Mutating a nanobody against Cornus florida self-incompatibility protein S1-like

The target is self-incompatibility protein S1-like from Cornus florida.

Target sequence: MNELLLVESIVIARVQVLMINDIPDLTPVTFHCQSQGRDLGVRNVPTNGPVEWYMDIYNTKNEAAYCDLRYRDLHGSLDIYETKRDYRTGRCRNNQCLWSVRKDGLYLYNKKADIYEFQFGWEVNQ

Starting nanobody, numbered sequentially like the target: QVKLEESGGGSVQAGGSLRLSCAASGHTYRIITMGWFRQVPGKEREGVARIHRIFGFTWYADSVRDRFTISQDNAKNTVYLQMNSLKLEDTAIYYCTLNMLGPDDSGGEKRVWGQGTQVTVSS

Folding the sequences together gives this model.
Amino acid sequence: MNELLLVESIVIARVQVLMINDIPDLTPVTFHCQSQGRDLGVRNVPTNGPVEWYMDIYNTKNEAAYCDLRYRDLHGSLDIYETKRDYRTGRCRNNQCLWSVRKDGLYLYNKKADIYEFQFGWEVNQ
Amino acid sequence: QVKLEESGGGSVQAGGSLRLSCAASGHTYRIITMGWFRQVPGKEREGVARIHRIFGFTWYADSVRDRFTISQDNAKNTVYLQMNSLKLEDTAIYYCTLNMLGPDDSGGEKRVWGQGTQVTVSS
């Protein structure tokens, strides 16, 4: 903590968020993410394509990143990262959150078990 | 019908080096990770090293960190394990392994194992 106590948030970690389109067809997945209040723009990502960014985690805030994903007639809207859920619990080990986007939903990599684990199922657009 | 073909095993004196190779062939759909486990007869198989195909992140067992290096050639679906400063305790059968998505996207990952290659370190 800065001794001046004109309190500024201090970065305590830098977290890498990576998402990969693992759906094995030519139809891209559309990613639209907002990270710490910043719109990252719309990305149309082909199979095997990644989306990646970094988040600075502060000692005084609950940081979040939110994504809207679309694939054909399916969509998903979720907090892809949140400090309480992911940093404090160690869910994203080594400050790396690795997501796999699949036909049935979104998976988060468990490095200890060496497996992607299901987190979120797609919803159908009407 | 995915097959893993291992090569590069053999005998070496302590302090020496060996390089293992493992190539995946057949219906390799979407490989997620490739890596190596080892087993001393009568003991449980233990993880040695692995690499994530897309992101290139590596993991190493503590007992081999800084002595072993895993690398890959994704165009050939091949992984390599450079083993330096070998110790008597590194003597084991080394198994190549991979995780891949199944072709039907049922959400399940499939682990495939090689036949194993013997590494023997002598004093």

All structures and effects on binding described here come from computation, and none has been measured.

1. What does Thr33Phe+Gly107Val do to the starting nanobody, the first template? Result: Predicted affinity falls sharply. In the template, binder Thr33 in CDR1 hydrogen-bonds to target Asp114, while binder Gly107 in CDR3 grazes target Arg102, Asp104 and Tyr107. The variant cannot be placed reliably on the target. The lost hydroxyl or added bulk at either site could be responsible.

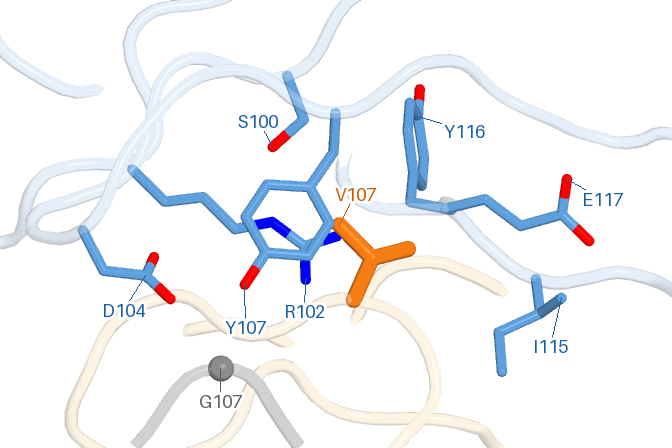
Gly107Val overlaid on the template's pose near target Arg102, Asp104 and Tyr107, with the old residue gray, the new one orange and the target's residues blue. In every panel, a dashed line is a polar contact in that particular model; the description keeps to bonds found in a majority of the models.

2. How does Arg111His in CDR3 fare? Result: Predicted affinity decreases greatly. Binder Arg111 forms a salt bridge with target Asp114, and the variant has no dependable binding orientation. Histidine, shorter and mostly neutral, probably cannot sustain that pairing.

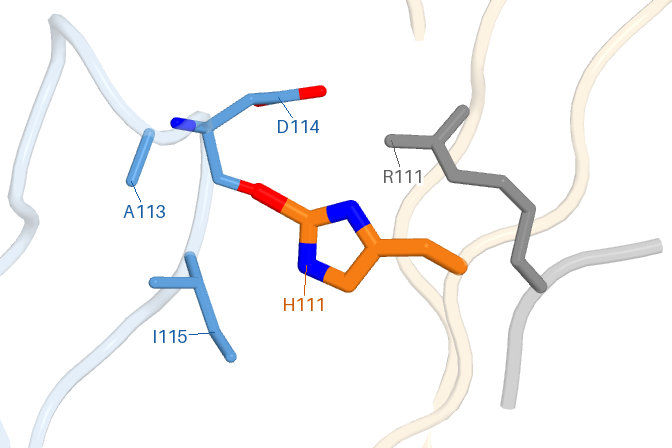
Arg111His beside target Ala113, Asp114 and Ile115.

3. What follows from Tyr29His+Glu109Lys? Result: There is a large fall in predicted affinity. Binder Tyr29 rests against target Pro24, and binder Glu109 pairs with target Arg102 and hydrogen-bonds to the backbone of target Tyr116. The new contacts are uncertain. Lysine would plausibly repel the arginine, though the two mutations are not separated.

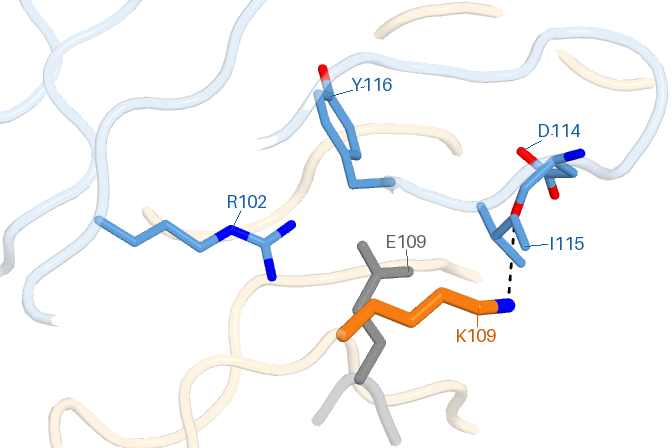
Glu109Lys near target Arg102 and Tyr116.

4. What about Arg30Asn+Glu109Asn? Result: Predicted affinity again falls steeply. Binder Arg30 lies against target Asp22 and Pro24, with hydrogen bonds to the target's Thr47, Asn48 and Asp22 backbone. No trustworthy complex emerges. Short, neutral asparagines may give up both this network and the salt bridge to target Arg102.

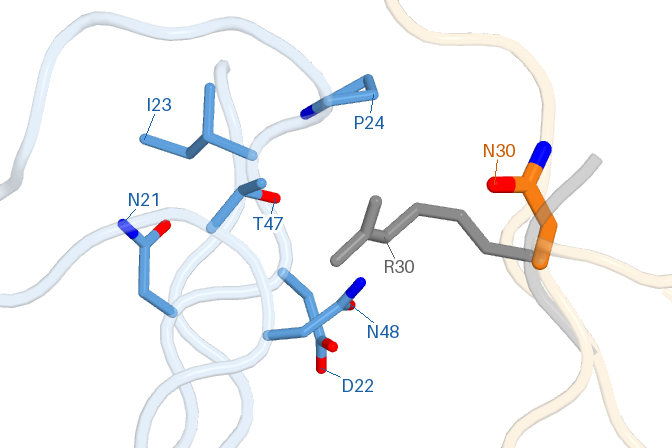
Arg30Asn among target Asp22, Pro24, Thr47 and Asn48.

5. What does Arg30Asn do alone? Result: It is enough for a large decrease in predicted affinity. The nanobody's placement is again uncertain. Arginine's length and multiple hydrogen-bond donors probably let it span target Asp22 and Asn48 as asparagine cannot.

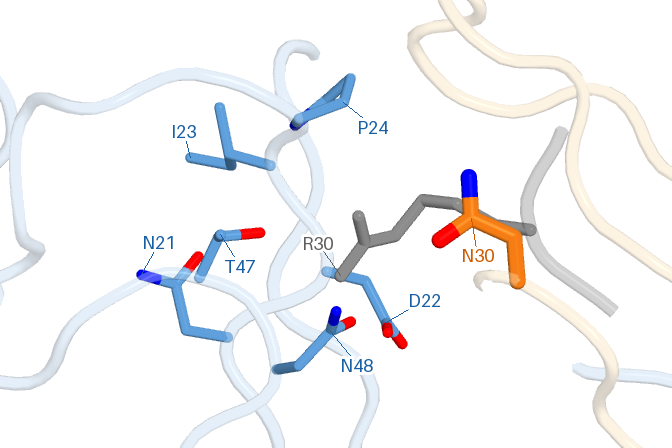
Arg30Asn with target Asn21 through Pro24, Thr47 and Asn48.

6. What happens with Glu109Asp? Result: Predicted affinity rises, and this variant becomes the template. Binder Asp109 keeps the salt bridge to target Arg102 and the bond to the target's Tyr116 backbone, and now also sits against target Ile115 and Tyr116. The backbone of binder Gly107 gains a hydrogen bond to target Tyr107, although binder Arg30 loses its packing against target Asp22. The shorter acid may draw CDR3 closer while preserving the charge.

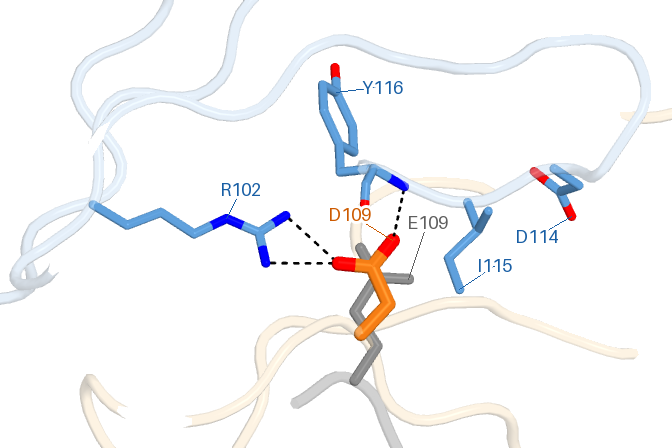
Glu109Asp beside target Arg102, Ile115 and Tyr116.

7. How does the new template respond to Arg50Leu+Leu101Trp? Result: Predicted affinity decreases sharply. Binder Arg50 in CDR2 forms a salt bridge with target Asp114 and hydrogen-bonds to the target's Tyr109 and Lys111 backbone. Binder Leu101 touches target Asp22 and Arg102. The variant finds no reliable fit, perhaps because leucine cannot make arginine's polar bonds or because tryptophan needs too much room.

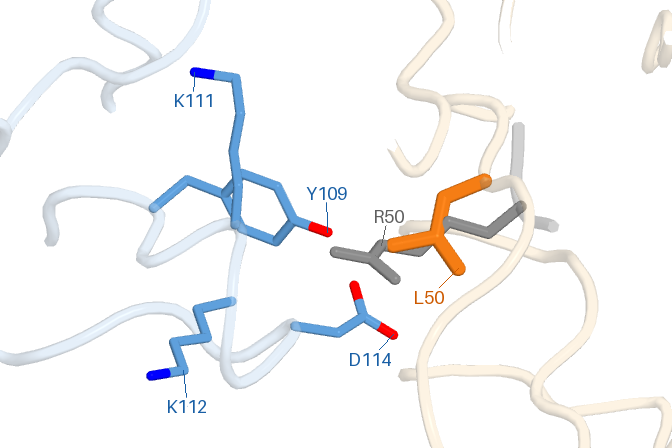
Arg50Leu near target Tyr109, Lys111 and Asp114.

8. What is the effect of Phe55Asn+Gly107Tyr? Result: Predicted affinity falls. Binder Phe55 covers target Leu18, Ile20 and Pro50, of which asparagine keeps only Leu18. The binder's new tyrosine merely brushes the target, and its backbone no longer bonds to target Tyr107. Binder Phe57 and Asp109 also lose some packing, while binder Trp59 gains contact with target Lys111. Either mutation could account for the decrease.

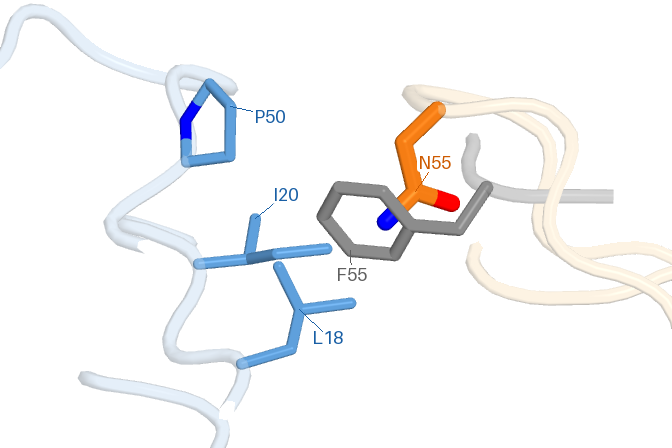
Phe55Asn beside target Leu18, Ile20 and Pro50.

9. Where does Phe57Asn+Gly107Ile lead? Result: Predicted affinity falls far below the template's. Binder Phe57 lies on target Leu18, Gln96 and Leu98, and binder Gly107 bonds through its backbone to target Tyr107. The variant's arrangement is unresolved. Asparagine may suit the leucines poorly, and a branched side chain may crowd CDR3.

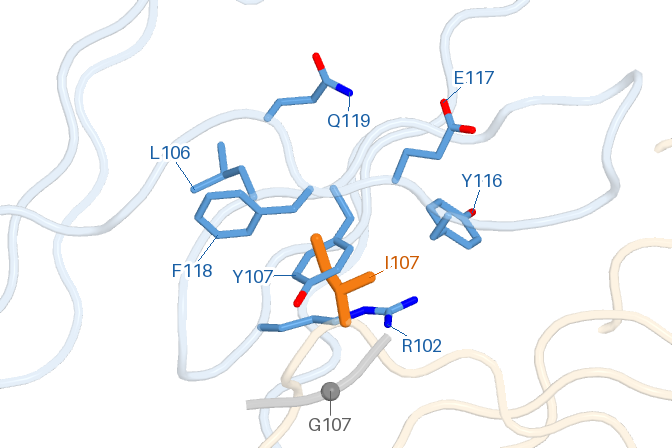
Gly107Ile overlaid on the template's pose near target Arg102, Tyr107 and Tyr116.

10. What does Arg50Ala change? Result: Predicted affinity decreases greatly. Alanine scarcely reaches target Tyr109 and Asp114, and arginine's salt bridge and hydrogen bonds disappear. Binder Ile54 also leaves target Ile20. New contacts from binder Trp59 and Arg111 apparently do not compensate, suggesting that this position needs a long, positive side chain.

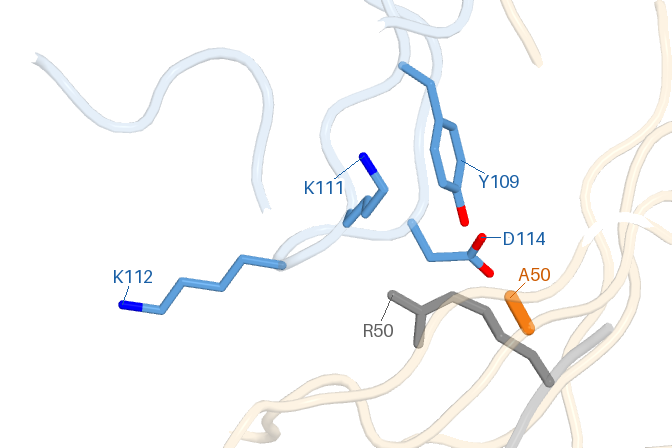
Arg50Ala with target Tyr109, Lys111 and Asp114.

11. How does Ile32Leu+His52Phe compare? Result: Predicted affinity increases, and both mutations enter the template. Binder residue 32 touches target Tyr116 either way. Binder residue 52 trades a hydrogen bond to that tyrosine for packing against target Leu98 and Tyr109, a surface that plausibly suits a nonpolar ring. Binder Phe37 and Arg111 gain packing against target Asp114, while binder Phe57 leaves target Leu98. This variant alone cannot apportion the credit.

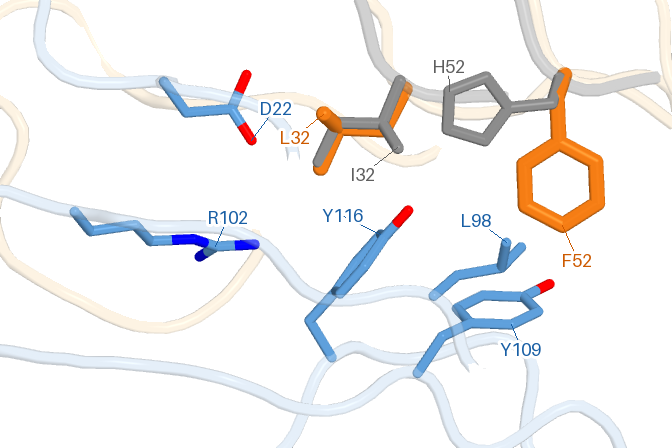
Ile32Leu+His52Phe among target Leu98, Tyr109 and Tyr116.

12. What comes of Met100Tyr in CDR3? Result: Predicted affinity decreases. Neither side chain makes lasting contact with the target, so the contacts do not explain the loss.

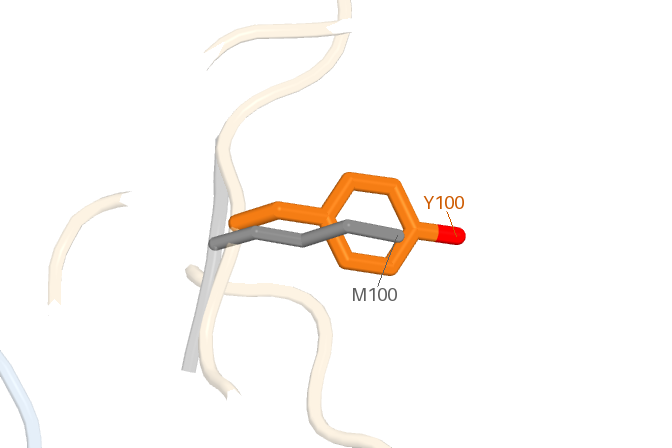
Met100Tyr, with no target residue close enough to draw.

13. What happens with Phe57Trp+Asp109Glu? Result: A steep fall in predicted affinity follows. The tryptophan extends contact from target Leu18 to target Gln16, Gln96 and Leu98. The glutamate keeps the salt bridge to target Arg102 but loses target Ile115 and the bond to the target's Tyr116 backbone. Binder Thr33 and Arg50 lose hydrogen bonds too. A cost from the longer acid would agree with variant 6, but tryptophan may contribute.

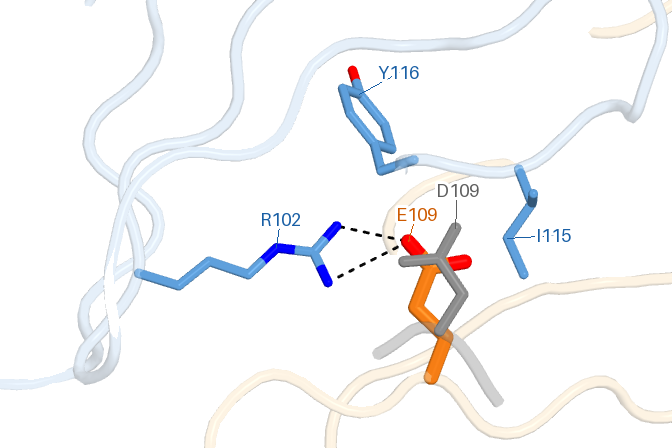
Asp109Glu beside target Arg102, Ile115 and Tyr116.

14. What about Leu32Ile+Phe55Ala? Result: Predicted affinity rises, making this the template. The restored binder Ile32 touches target Asp22 as well as Tyr116, whereas binder Ala55 gives up most of the ring's contact with target Leu18, Ile20 and Pro50. Binder Phe52 gains packing against target Tyr116, binder Phe57 regains target Leu98, and the backbone of binder Gly107 bonds to target Arg102. Binder Arg30, Thr33 and Arg50 lose hydrogen bonds. The interface may settle into a better overall fit, though neither mutation is isolated.

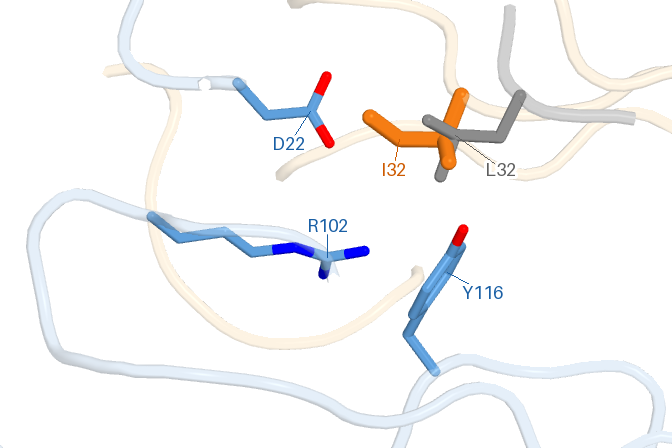
Leu32Ile near target Asp22, Arg102 and Tyr116.

15. How does Tyr29Phe+Pro103Leu fare? Result: Predicted affinity falls sharply. Neither position holds a steady contact before or after. Elsewhere, binder Ile32, Asp105 and Gly107 lose contacts with target Asp22, Pro24 and Asp104, respectively, although binder Thr33 and Arg50 regain hydrogen bonds. A change in loop shape is one possible cause.

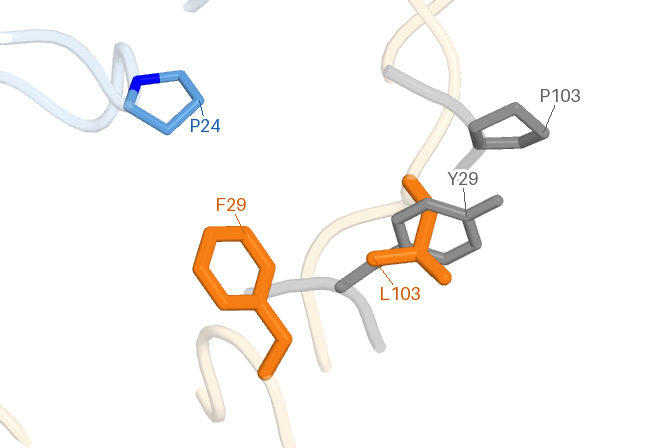
Tyr29Phe+Pro103Leu with target Pro24.

16. What does Tyr29Phe do by itself? Result: Predicted affinity is essentially unchanged, and the template stays. Neither ring engages the target consistently. This points to Pro103Leu as the likely cause of the preceding loss, perhaps because proline holds CDR3 in shape.

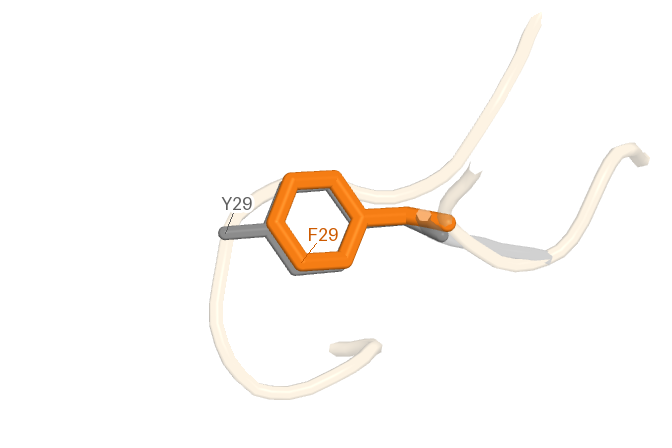
Tyr29Phe, with no target residue near enough to show.

17. What is the effect of Gly108Arg? Result: Predicted affinity stays about level, and the mutation is not kept. The backbone hydrogen bond to target Tyr107 survives, and arginine adds contact with target Ile115. There appears to be room for this side chain, but no clear benefit.

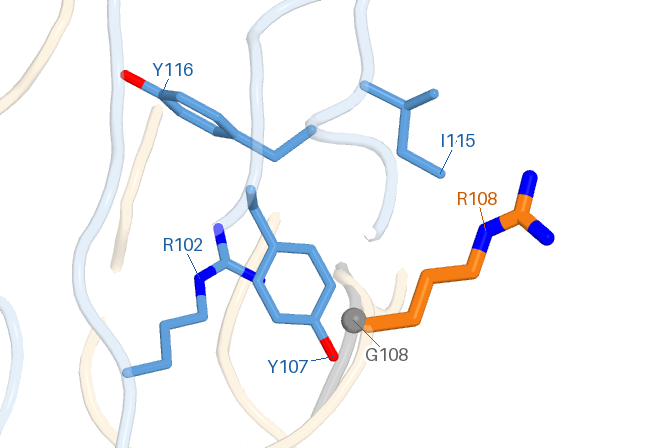
Gly108Arg near target Tyr107 and Ile115.

18. What follows from Tyr29Phe+Phe52His? Result: Predicted affinity decreases greatly. Binder His52 keeps contact with target Tyr116 and hydrogen-bonds to it, but loses target Leu98 and Tyr109. Binder Phe29 now touches target Pro24, and CDR3 gains polar contacts with target Lys103 and Tyr107. Since Tyr29Phe alone is neutral, Phe52His is the likely cause, suggesting that nonpolar packing matters more here than the hydrogen bond.

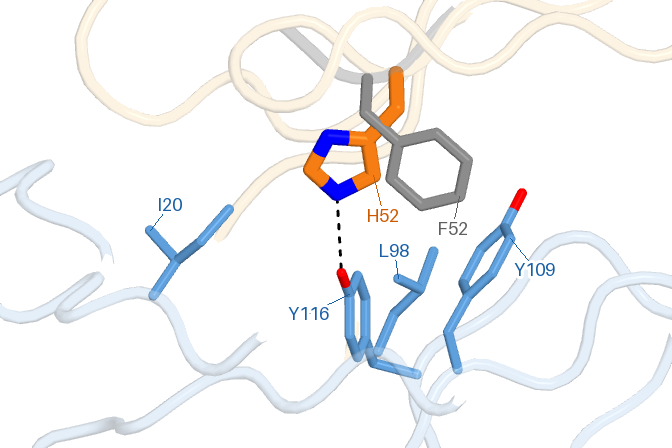
Phe52His among target Ile20, Leu98, Tyr109 and Tyr116.

The best design overall is variant 14, with predicted affinity far above the start's and a confidently modelled interface. It carries His52Phe+Phe55Ala+Glu109Asp, with binder position 32 back at isoleucine.

Final sequence: QVKLEESGGGSVQAGGSLRLSCAASGHTYRIITMGWFRQVPGKEREGVARIFRIAGFTWYADSVRDRFTISQDNAKNTVYLQMNSLKLEDTAIYYCTLNMLGPDDSGGDKRVWGQGTQVTVSS

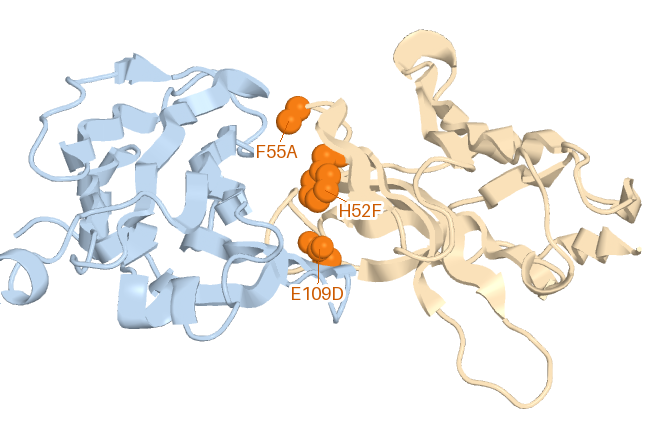
The whole final complex, with the target pale blue, the binder pale orange and the side chains of His52Phe+Phe55Ala+Glu109Asp as orange spheres.

What does this target want from a binder? The predictions favor matched charges: binder Arg50 and Arg111 at target Asp114, binder Arg30 spanning target Asp22 and Asn48, and a short acid, binder Asp109, at target Arg102. They also favor nonpolar packing, especially binder Phe52 on target Leu98, Tyr109 and Tyr116, accompanied by binder Ile32, Ile54 and Phe57. Binder position 55 can be small.

In the binder's CDR3, the predictions favor keeping Met100 and probably Pro103, although neither has a steady target contact. Binder Gly107, which bonds through its backbone, also looks safest unchanged, though its replacements all come paired with other mutations. The changes to avoid are shortening those three arginines, replacing binder Asp109 and returning binder position 52 to histidine. Extra bulk or extra contact does not by itself raise predicted affinity.